# Mutating a minibinder against a bacterial deaminase domain protein

The target was a bacterial CMP/dCMP-type deaminase domain-containing protein.

Target sequence: MAELIAKSDGAELLEKARQITKKRLADDAKQVRVDYLKNKPMGKGNVASAEVRLGDGETLRKHGTSRAKPIDKPKPKSQGGHFEPSIDSHSGRVMDTDSEYKVLSALADDLIEKYGDDAVKMKGKIHLYTEMSPCESCARVIEQFKEMFPEIKVDISWDMTYGAHSH

Starting minibinder sequence: SREALEAYEVLVDLFLIRSDGELSSSRARLASRFLSEMIDAIERGERSAREVVEEALRRFFSQ

Predicted starting complex, target first:
Amino acid sequence: MAELIAKSDGAELLEKARQITKKRLADDAKQVRVDYLKNKPMGKGNVASAEVRLGDGETLRKHGTSRAKPIDKPKPKSQGGHFEPSIDSHSGRVMDTDSEYKVLSALADDLIEKYGDDAVKMKGKIHLYTEMSPCESCARVIEQFKEMFPEIKVDISWDMTYGAHSH
Amino acid sequence: SREALEAYEVLVDLFLIRSDGELSSSRARLASRFLSEMIDAIERGERSAREVVEEALRRFFSQ
Repeated sequence: MAELIAKSDGAELLEKARQITKKRLADDAKQVRVDYLKNKPMGKGNVASAEVRLGDGETLRKHGTSRAKPIDKPKPKSQGGHFEPSIDSHSGRVMDTDSEYKVLSALADDLIEKYGDDAVKMKGKIHLYTEMSPCESCARVIEQFKEMFPEIKVDISWDMTYGAHSH
Repeated sequence: SREALEAYEVLVDLFLIRSDGELSSSRARLASRFLSEMIDAIERGERSAREVVEEALRRFFSQ
């Protein structure tokens, strides 16, 4: 491993790290299914696992499901929360129980709790793994996260594409 | 090894964060050389992932 690393360019270093992180967060999501979803198969509820790494060496972690636990429904921004959930274009449902919305809201809480007013200035990287690719409503919450924390780079990964057939 | 993979992902993230989200050719070469040395030391059992991350913070990310 060390010899290959020494010959890697920046893109190769980043892609290998991204794959290692994605694999670990996907494994965390499998454990979340065991712990909170009765080990139902992927597609029965969504799981998101996320990790924020900061330039000071600190790491913050959250995971959530599209069900009630482990993260309760966050308040929308209009009611004192951090982000405004979208309305699903097909169902008209307010997307305030999406795993991505819940995880990003909880991480915003943790960042503000830890760093106070400095939270919005923190340099870092977030990797958000979600089992299903983010829909348009989830993408809007991700953009709000980027706006609130402009110095945190966002990396997103998933295993199943929106509209893919389950077999 | 799991510890080597952990150190790898943490160190690459820290180099990326220090570089404001981009690794230039010179920073990538610095990162690849440091990572190669530290991963080799972990695999030989000479250093832990915690120790190599702390050294990186001290040497490259202290301000």

All structures and binding effects described here were computed, and only experiments could confirm them.

## 1. Ile17 to Tyr

Ile17, in the binder's first helix, lay against target Leu54, Lys123, Gly124 and Lys125. When it was changed to Tyr, predicted affinity fell sharply. The model could no longer place the binder reliably, so the new contacts were unknown. The large ring probably did not fit the available space. The starting sequence remained the working design.

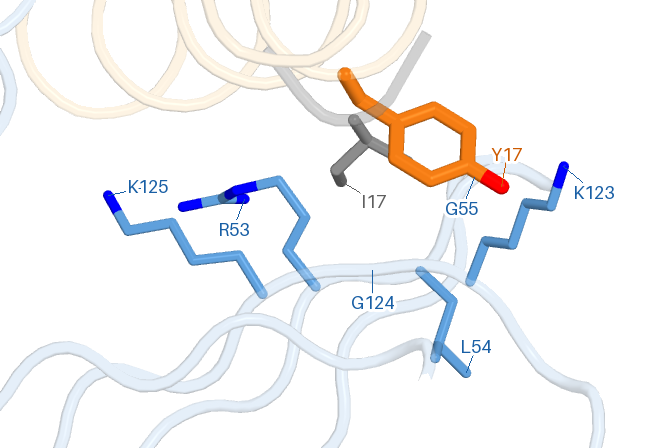
Binder Ile17 (gray) to Tyr (orange), with target residues including Leu54, Lys123, Gly124 and Lys125 in blue. Only one of the repeated predictions is pictured each time, with dashes for its possible hydrogen bonds; only those that persist from model to model count as bonds in the text.

## 2. Ser36 to Trp

Trp replaced Ser36 in the binder's second helix, where the serine had touched target Ile5 and Ala6 and hydrogen-bonded to the backbone of target Ala2. The mutant was predicted to bind far worse. Trp kept the hydrogen bond and touched target Ala2 and Ala6, but not Ile5. Elsewhere, binder Val12 lost contact with target Leu13, suggesting that the bulky indole disturbed how the helices sat together.

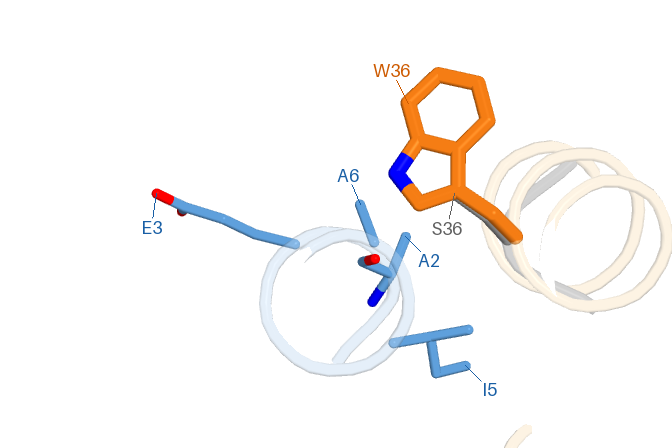
Binder Ser36 to Trp, beside target Ala2, Glu3, Ile5 and Ala6.

## 3. Ser36 to Phe

The same binder serine, next to target Ala2, Ile5 and Ala6, became Phe. Predicted affinity was much lower. Phe touched target Ala2 and Ala6 without a hydrogen bond, and binder Val12 lost contact with target Leu13 and Leu14. Since Trp had kept the bond and also fared badly, size was the likelier problem.

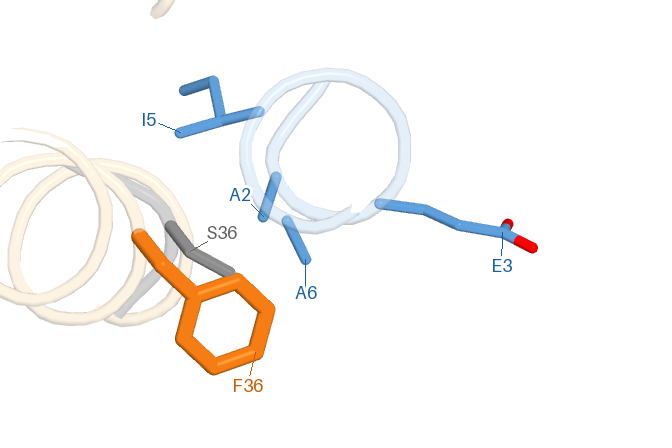
Binder Ser36 to Phe, beside target Ala2, Glu3, Ile5 and Ala6.

## 4. Val10 to Gln

Val10, in the binder's first helix, rested against target Arg53 and was mutated to Gln. Predicted affinity rose, and this mutant became the working design. Gln only grazed target Arg53, Thr59 and Arg61, while neighbouring binder Glu9 gained contacts with target Thr21 and Arg53, including a hydrogen bond from its own backbone to the arginine. A polar amide plausibly suited this charged, polar patch better than a hydrophobic side chain did.

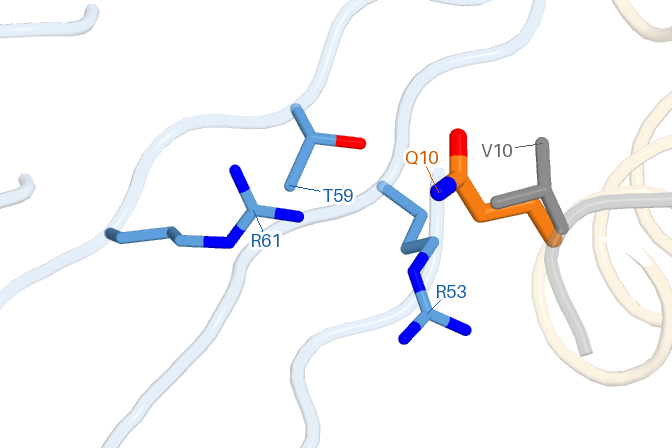
Binder Val10 to Gln, with target Arg53, Thr59 and Arg61.

## 5. Ala28 to Gln

Gln took the place of Ala28, which had made faint contact with target Gly10 and Leu13 from the binder's second helix. By the model, this mutant was less likely to bind. Gln settled against target Gly10, but Leu23 in the binder's loop lost its contact with target Leu14. The longer side chain may have displaced useful hydrophobic packing.

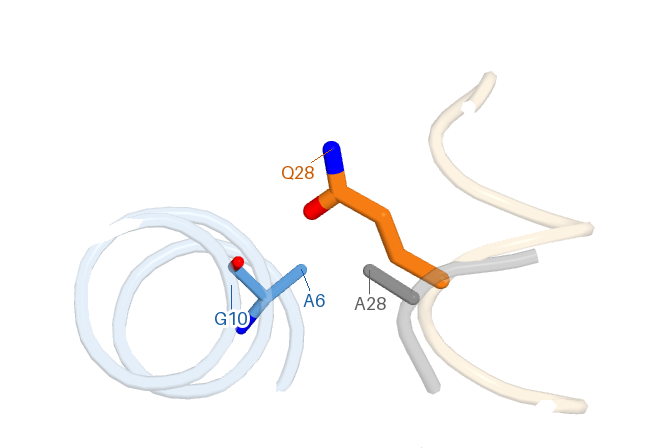
Binder Ala28 to Gln, near target Ala6 and Gly10.

## 6. Leu14 to Tyr

Leu14, in the binder's first helix, touched target Gly55. With Tyr in its place, predicted affinity was lower. Tyr reached target Arg53 and Gly57 and hydrogen-bonded to that glycine's backbone, while binder Glu9 lost packing against target Thr21 and Arg53. The ring may have crowded the arginine's surroundings, costing more than the new bond returned.

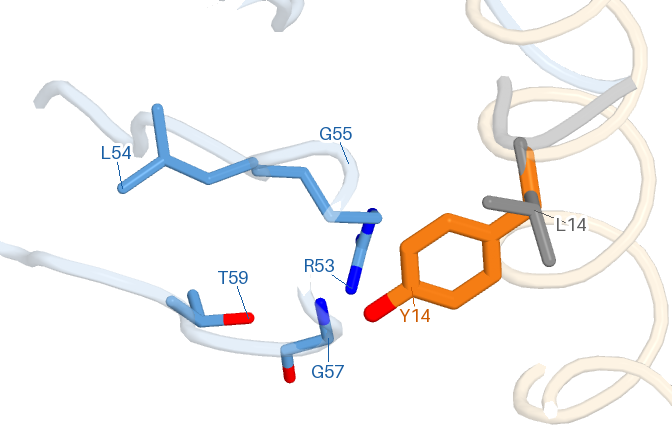
Binder Leu14 to Tyr, with target Arg53, Gly55 and Gly57.

## 7. Glu43 to Arg

This mutation reversed the charge of Glu43, which brushed target Met1 from the binder's second helix. Predicted affinity was essentially unchanged, and the working design kept Glu. Arg found no lasting partner on the target, so charge here seemed to matter little. Binder Glu9 lost its backbone hydrogen bond to target Arg53 at no evident cost, casting doubt on that bond as the reason binder Gln10 had helped.

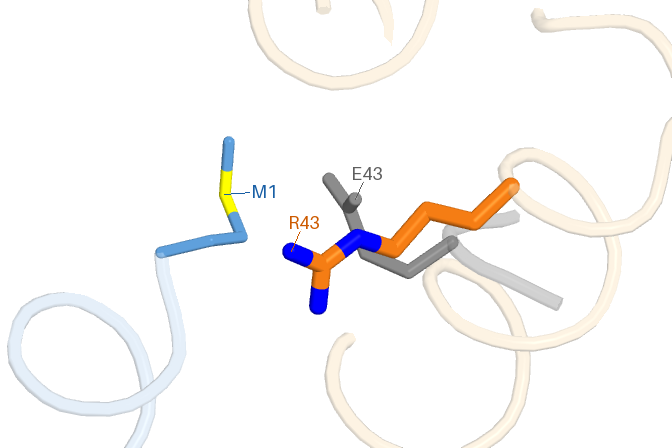
Binder Glu43 to Arg, near target Met1.

## 8. Glu43 to Pro

Binder Glu43, with its slight contact to target Met1, was next changed to Pro. Predicted affinity fell. Like Arg, Pro made no persistent contact with the target, so the difference probably arose within the binder. Proline lacks the backbone amide hydrogen used in helical hydrogen bonding and could have distorted the second helix.

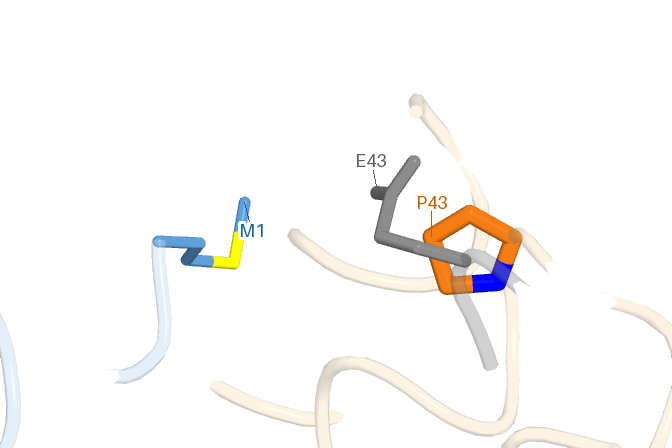
Binder Glu43 to Pro, near target Met1.

## 9. Tyr8 to Met

Tyr8, in the binder's first helix, spanned target Ile5, Leu13, Lys16, Ala17 and Ile20. The mutant carrying Met there was predicted to bind worse. Met kept most of these neighbours but lost target Leu13, and binder Ile39 lost contact with target Ile5. A thin, flexible chain probably filled this largely hydrophobic surface less well than a broad ring.

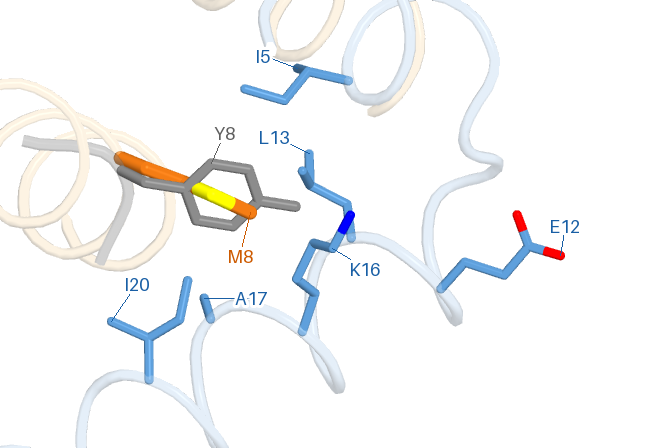
Binder Tyr8 to Met, among target Ile5, Leu13, Lys16, Ala17 and Ile20.

## 10. Ala4 to Ile

Ile was substituted for Ala4, an early residue of the binder's first helix with no lasting target contact. Predicted affinity fell steeply. Ile only skimmed target Met1, which binder Tyr8 now touched too, and binder Val12 lost target Leu13. Added bulk may have shifted the helix, but these modest changes did not explain so large a loss.

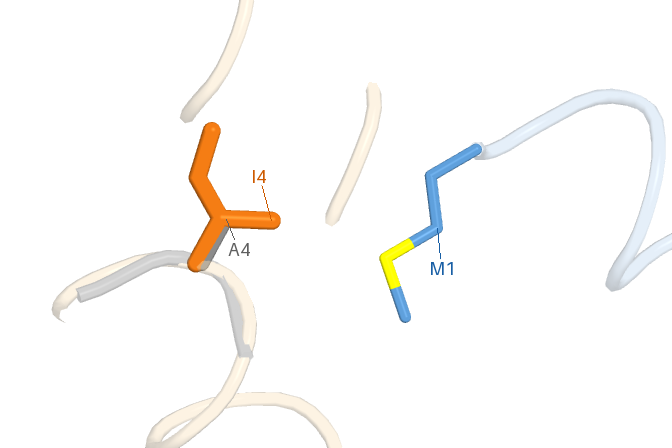
Binder Ala4 to Ile, near target Met1.

## 11. Gln10 to Phe

Binder Gln10, in light contact with target Arg53, Thr59 and Arg61, became Phe. The model made this mutant far less likely to bind. The ring lay against target Arg53 and Gly57, while binder Asp13 ended up near the similarly charged target Glu51. Closer contact brought no benefit, consistent with this patch preferring a polar partner.

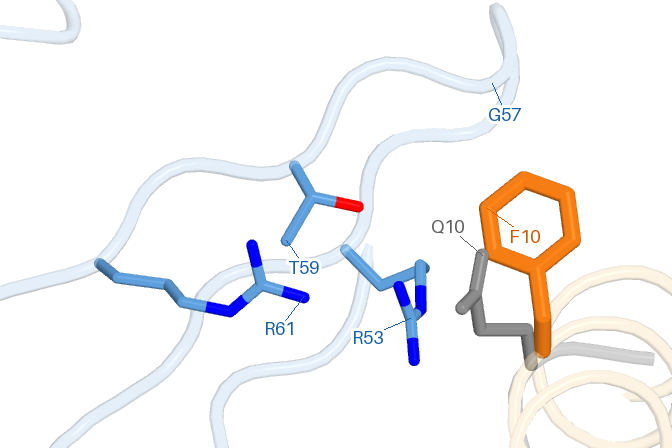
Binder Gln10 to Phe, with target Arg53, Gly57, Thr59 and Arg61.

## 12. Ile17 to Val

Binder Ile17, which in the working design touched target Arg53, Leu54, Lys123, Gly124 and Lys125, was shortened to Val. Predicted affinity stayed about level, and Ile was retained. Val reached only target Lys123 and Gly124. Set beside the Tyr mutant, this suggested that a compact, branched side chain mattered more than keeping every contact.

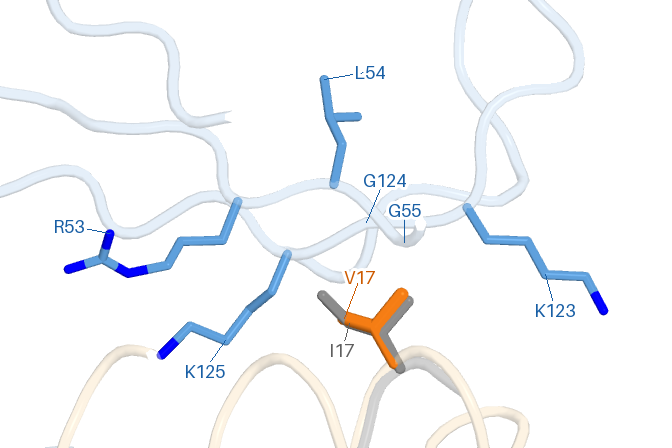
Binder Ile17 to Val, with target Arg53, Leu54, Lys123, Gly124 and Lys125.

## 13. Tyr8 to Arg

Arg replaced binder Tyr8 amid target Ile5, Leu13, Lys16, Ala17 and Ile20. Predicted affinity was lower than for the working design. Of those target residues, Arg held only Ile20. Its charged tip was probably a poor match for a hydrophobic surface bordered by a lysine.

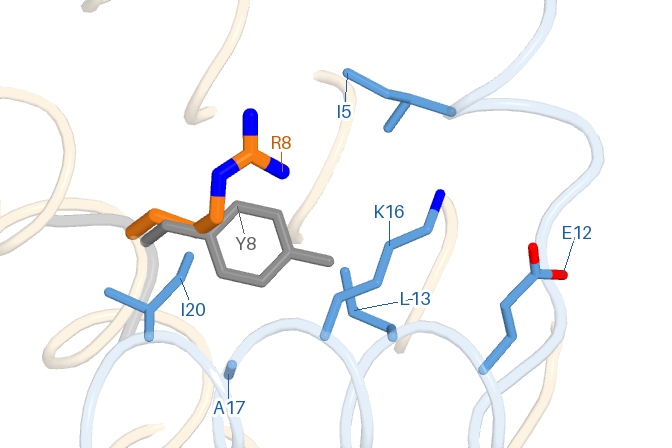
Binder Tyr8 to Arg, among target Ile5, Leu13, Lys16, Ala17 and Ile20.

## 14. Glu9 to Lys

Glu9, in the binder's first helix, was changed to Lys. The glutamate had touched target Ile20, hydrogen-bonded to target Thr21 and formed salt bridges with target Arg24 and Arg53, while lying close to the negative target Glu51. The mutant was predicted to bind better, and Lys9 joined Gln10 in the working design.

Lys formed a salt bridge with target Glu51 and lay along target Ala17, Ile20 and Thr21, although it was near the positive target Arg24, Arg53 and Arg61. Binder Glu6 took up a salt bridge with target Arg24, while also coming near target Glu51. The gain may have come from pairing that target glutamate while other acidic binder residues still served the arginines.

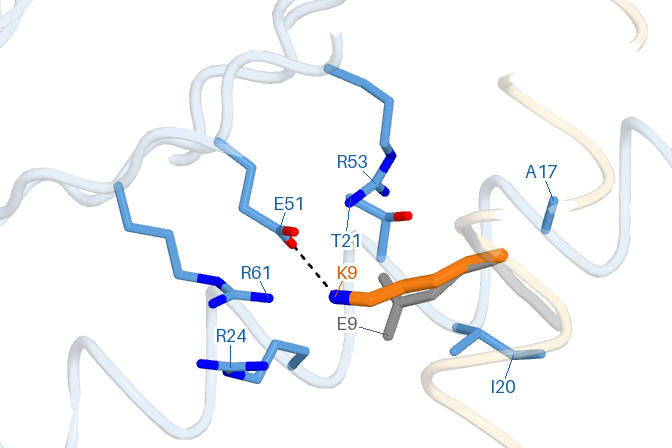
Binder Glu9 to Lys, with target Ile20, Thr21, Arg24, Glu51 and Arg53.

## 15. Leu35 to Phe

Leu35, in the binder's second helix, leaned against target Ile5. Exchanging it for Phe left predicted affinity far lower. Although larger, Phe made only glancing contact with that isoleucine. The rigid ring may have fitted poorly between the binder's helices and the target, though the contacts alone did not account for the size of the drop.

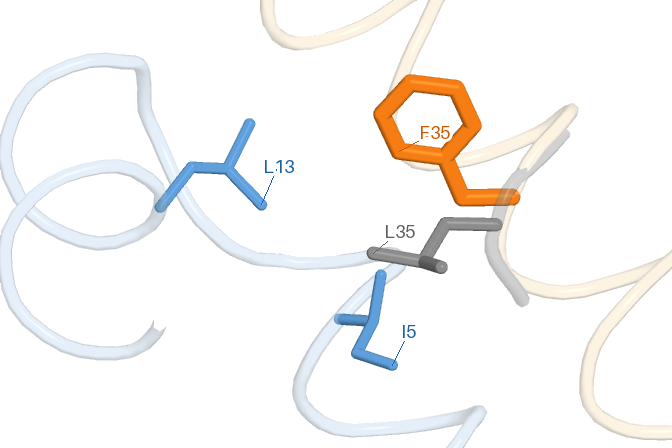
Binder Leu35 to Phe, beside target Ile5 and Leu13.

## 16. Gln10 to Val

Binder Gln10, now resting against target Arg53, was returned to the original Val with binder Lys9 still in place. Predicted affinity fell by a wide margin. Val also touched target Arg53, while binder Arg18 lost its packing against target Gly55. The result again suggested that polarity counted here, and showed that the model still favored Gln after its neighbour's charge was reversed.

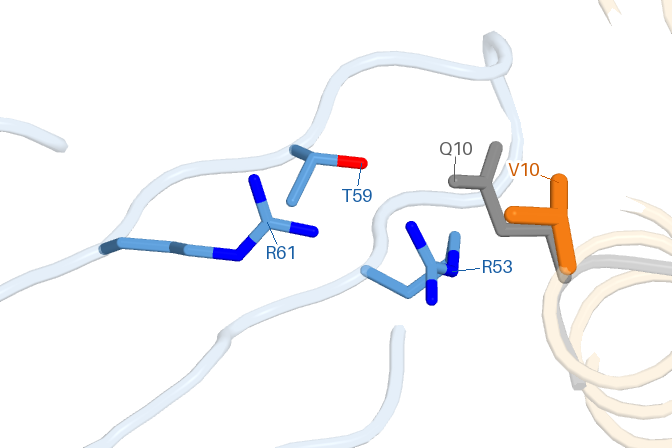
Binder Gln10 to Val, with target Arg53, Thr59 and Arg61.

## 17. Asp13 to Glu

Asp13, in the binder's first helix, formed salt bridges with target Arg53 and Lys125. Lengthening it to Glu made binding much less likely, by the model. Glu kept those bridges and added a hydrogen bond to target Thr21, but also approached target Glu51. The extra methylene probably carried the negative charge into a region of repulsion.

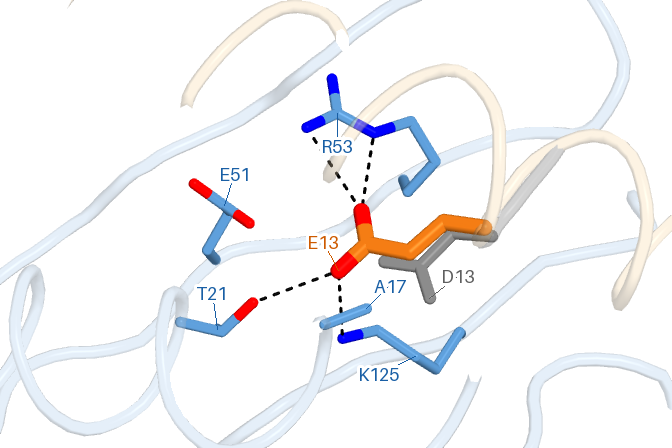
Binder Asp13 to Glu, with target Thr21, Glu51, Arg53 and Lys125.

## 18. Tyr8 to Leu

Leu was placed at binder position 8, where Tyr had covered target Ile5, Leu13, Lys16, Ala17 and Ile20. This mutant was predicted to bind far worse. No dependable bound arrangement emerged from which to read contacts. Together with Met and Arg, it suggested that the site needed the ring's reach and flat shape, which hydrophobicity alone could not replace.

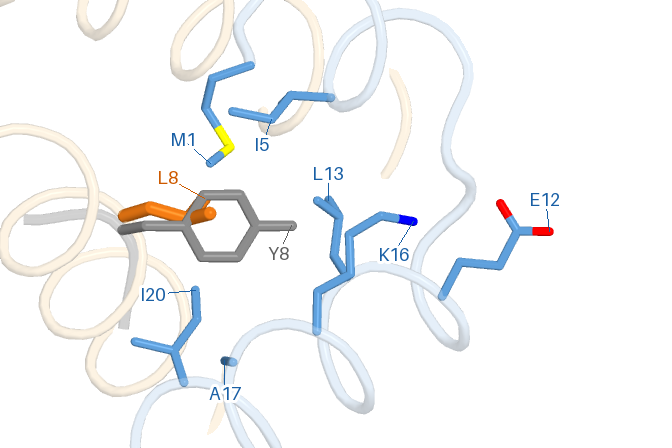
Binder Tyr8 to Leu, among target Ile5, Leu13, Lys16, Ala17 and Ile20.

## 19. Leu35 to Pro

Binder Leu35, in contact with target Ile5, was mutated to Pro. Predicted affinity was far lower, and the working design stayed as it was. The model gave no trustworthy placement for the mutant. Proline within the second helix likely disrupted the segment that presented binder Ser32, Ser36 and Ile39 to the target.

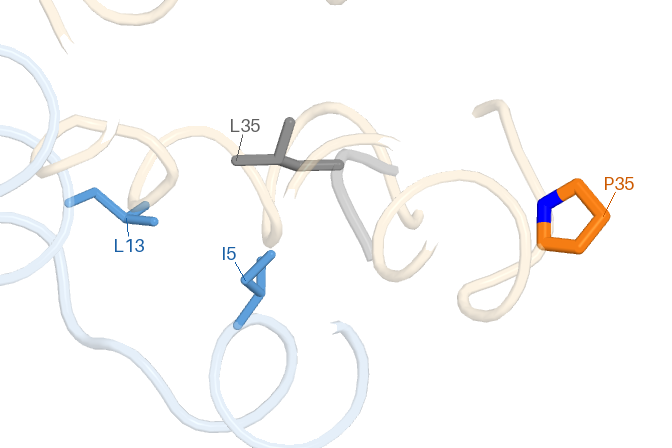
Binder Leu35 to Pro, overlaid on the working design's pose, with target Ile5 and Leu13.

## What this target wants from a binder

The best design carried Glu9 to Lys and Val10 to Gln. Its interface was modelled with confidence, and its predicted affinity was far higher than that of the starting sequence.

Final sequence: SREALEAYKQLVDLFLIRSDGELSSSRARLASRFLSEMIDAIERGERSAREVVEEALRRFFSQ

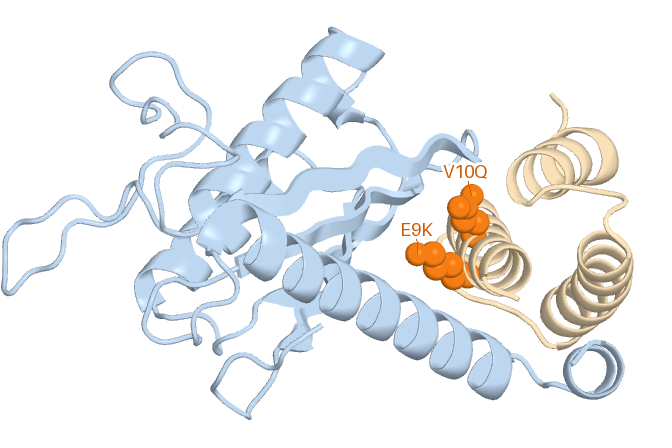
The final complex, with the target in pale blue, the binder in pale orange, and binder Lys9 and Gln10 as orange spheres.

In the predictions, the binder's first helix carried most of the interface. They favored the aromatic Tyr at position 8 over Met, Arg or Leu, lying across target Ile5, Leu13, Ala17 and Ile20. Binder Leu5, Val12 and Leu16 extended this hydrophobic face but were never varied. At binder position 17, a compact Ile or Val suited target Lys123 and Gly124.

At the target's charged patch, the model preferred Lys at binder position 9 to pair with target Glu51, polar Gln at 10 beside target Arg53, and the short Asp at 13 to bridge target Arg53 and Lys125. On the binder's second helix, it favored small residues at 28 and 36 and Leu at 35, while accepting either charge at 43.

The predictions argued against aromatic rings at binder positions 10, 14, 17, 35 and 36, added bulk at 4 and 28, Val at 10, a longer acid at 13, and proline in the second helix.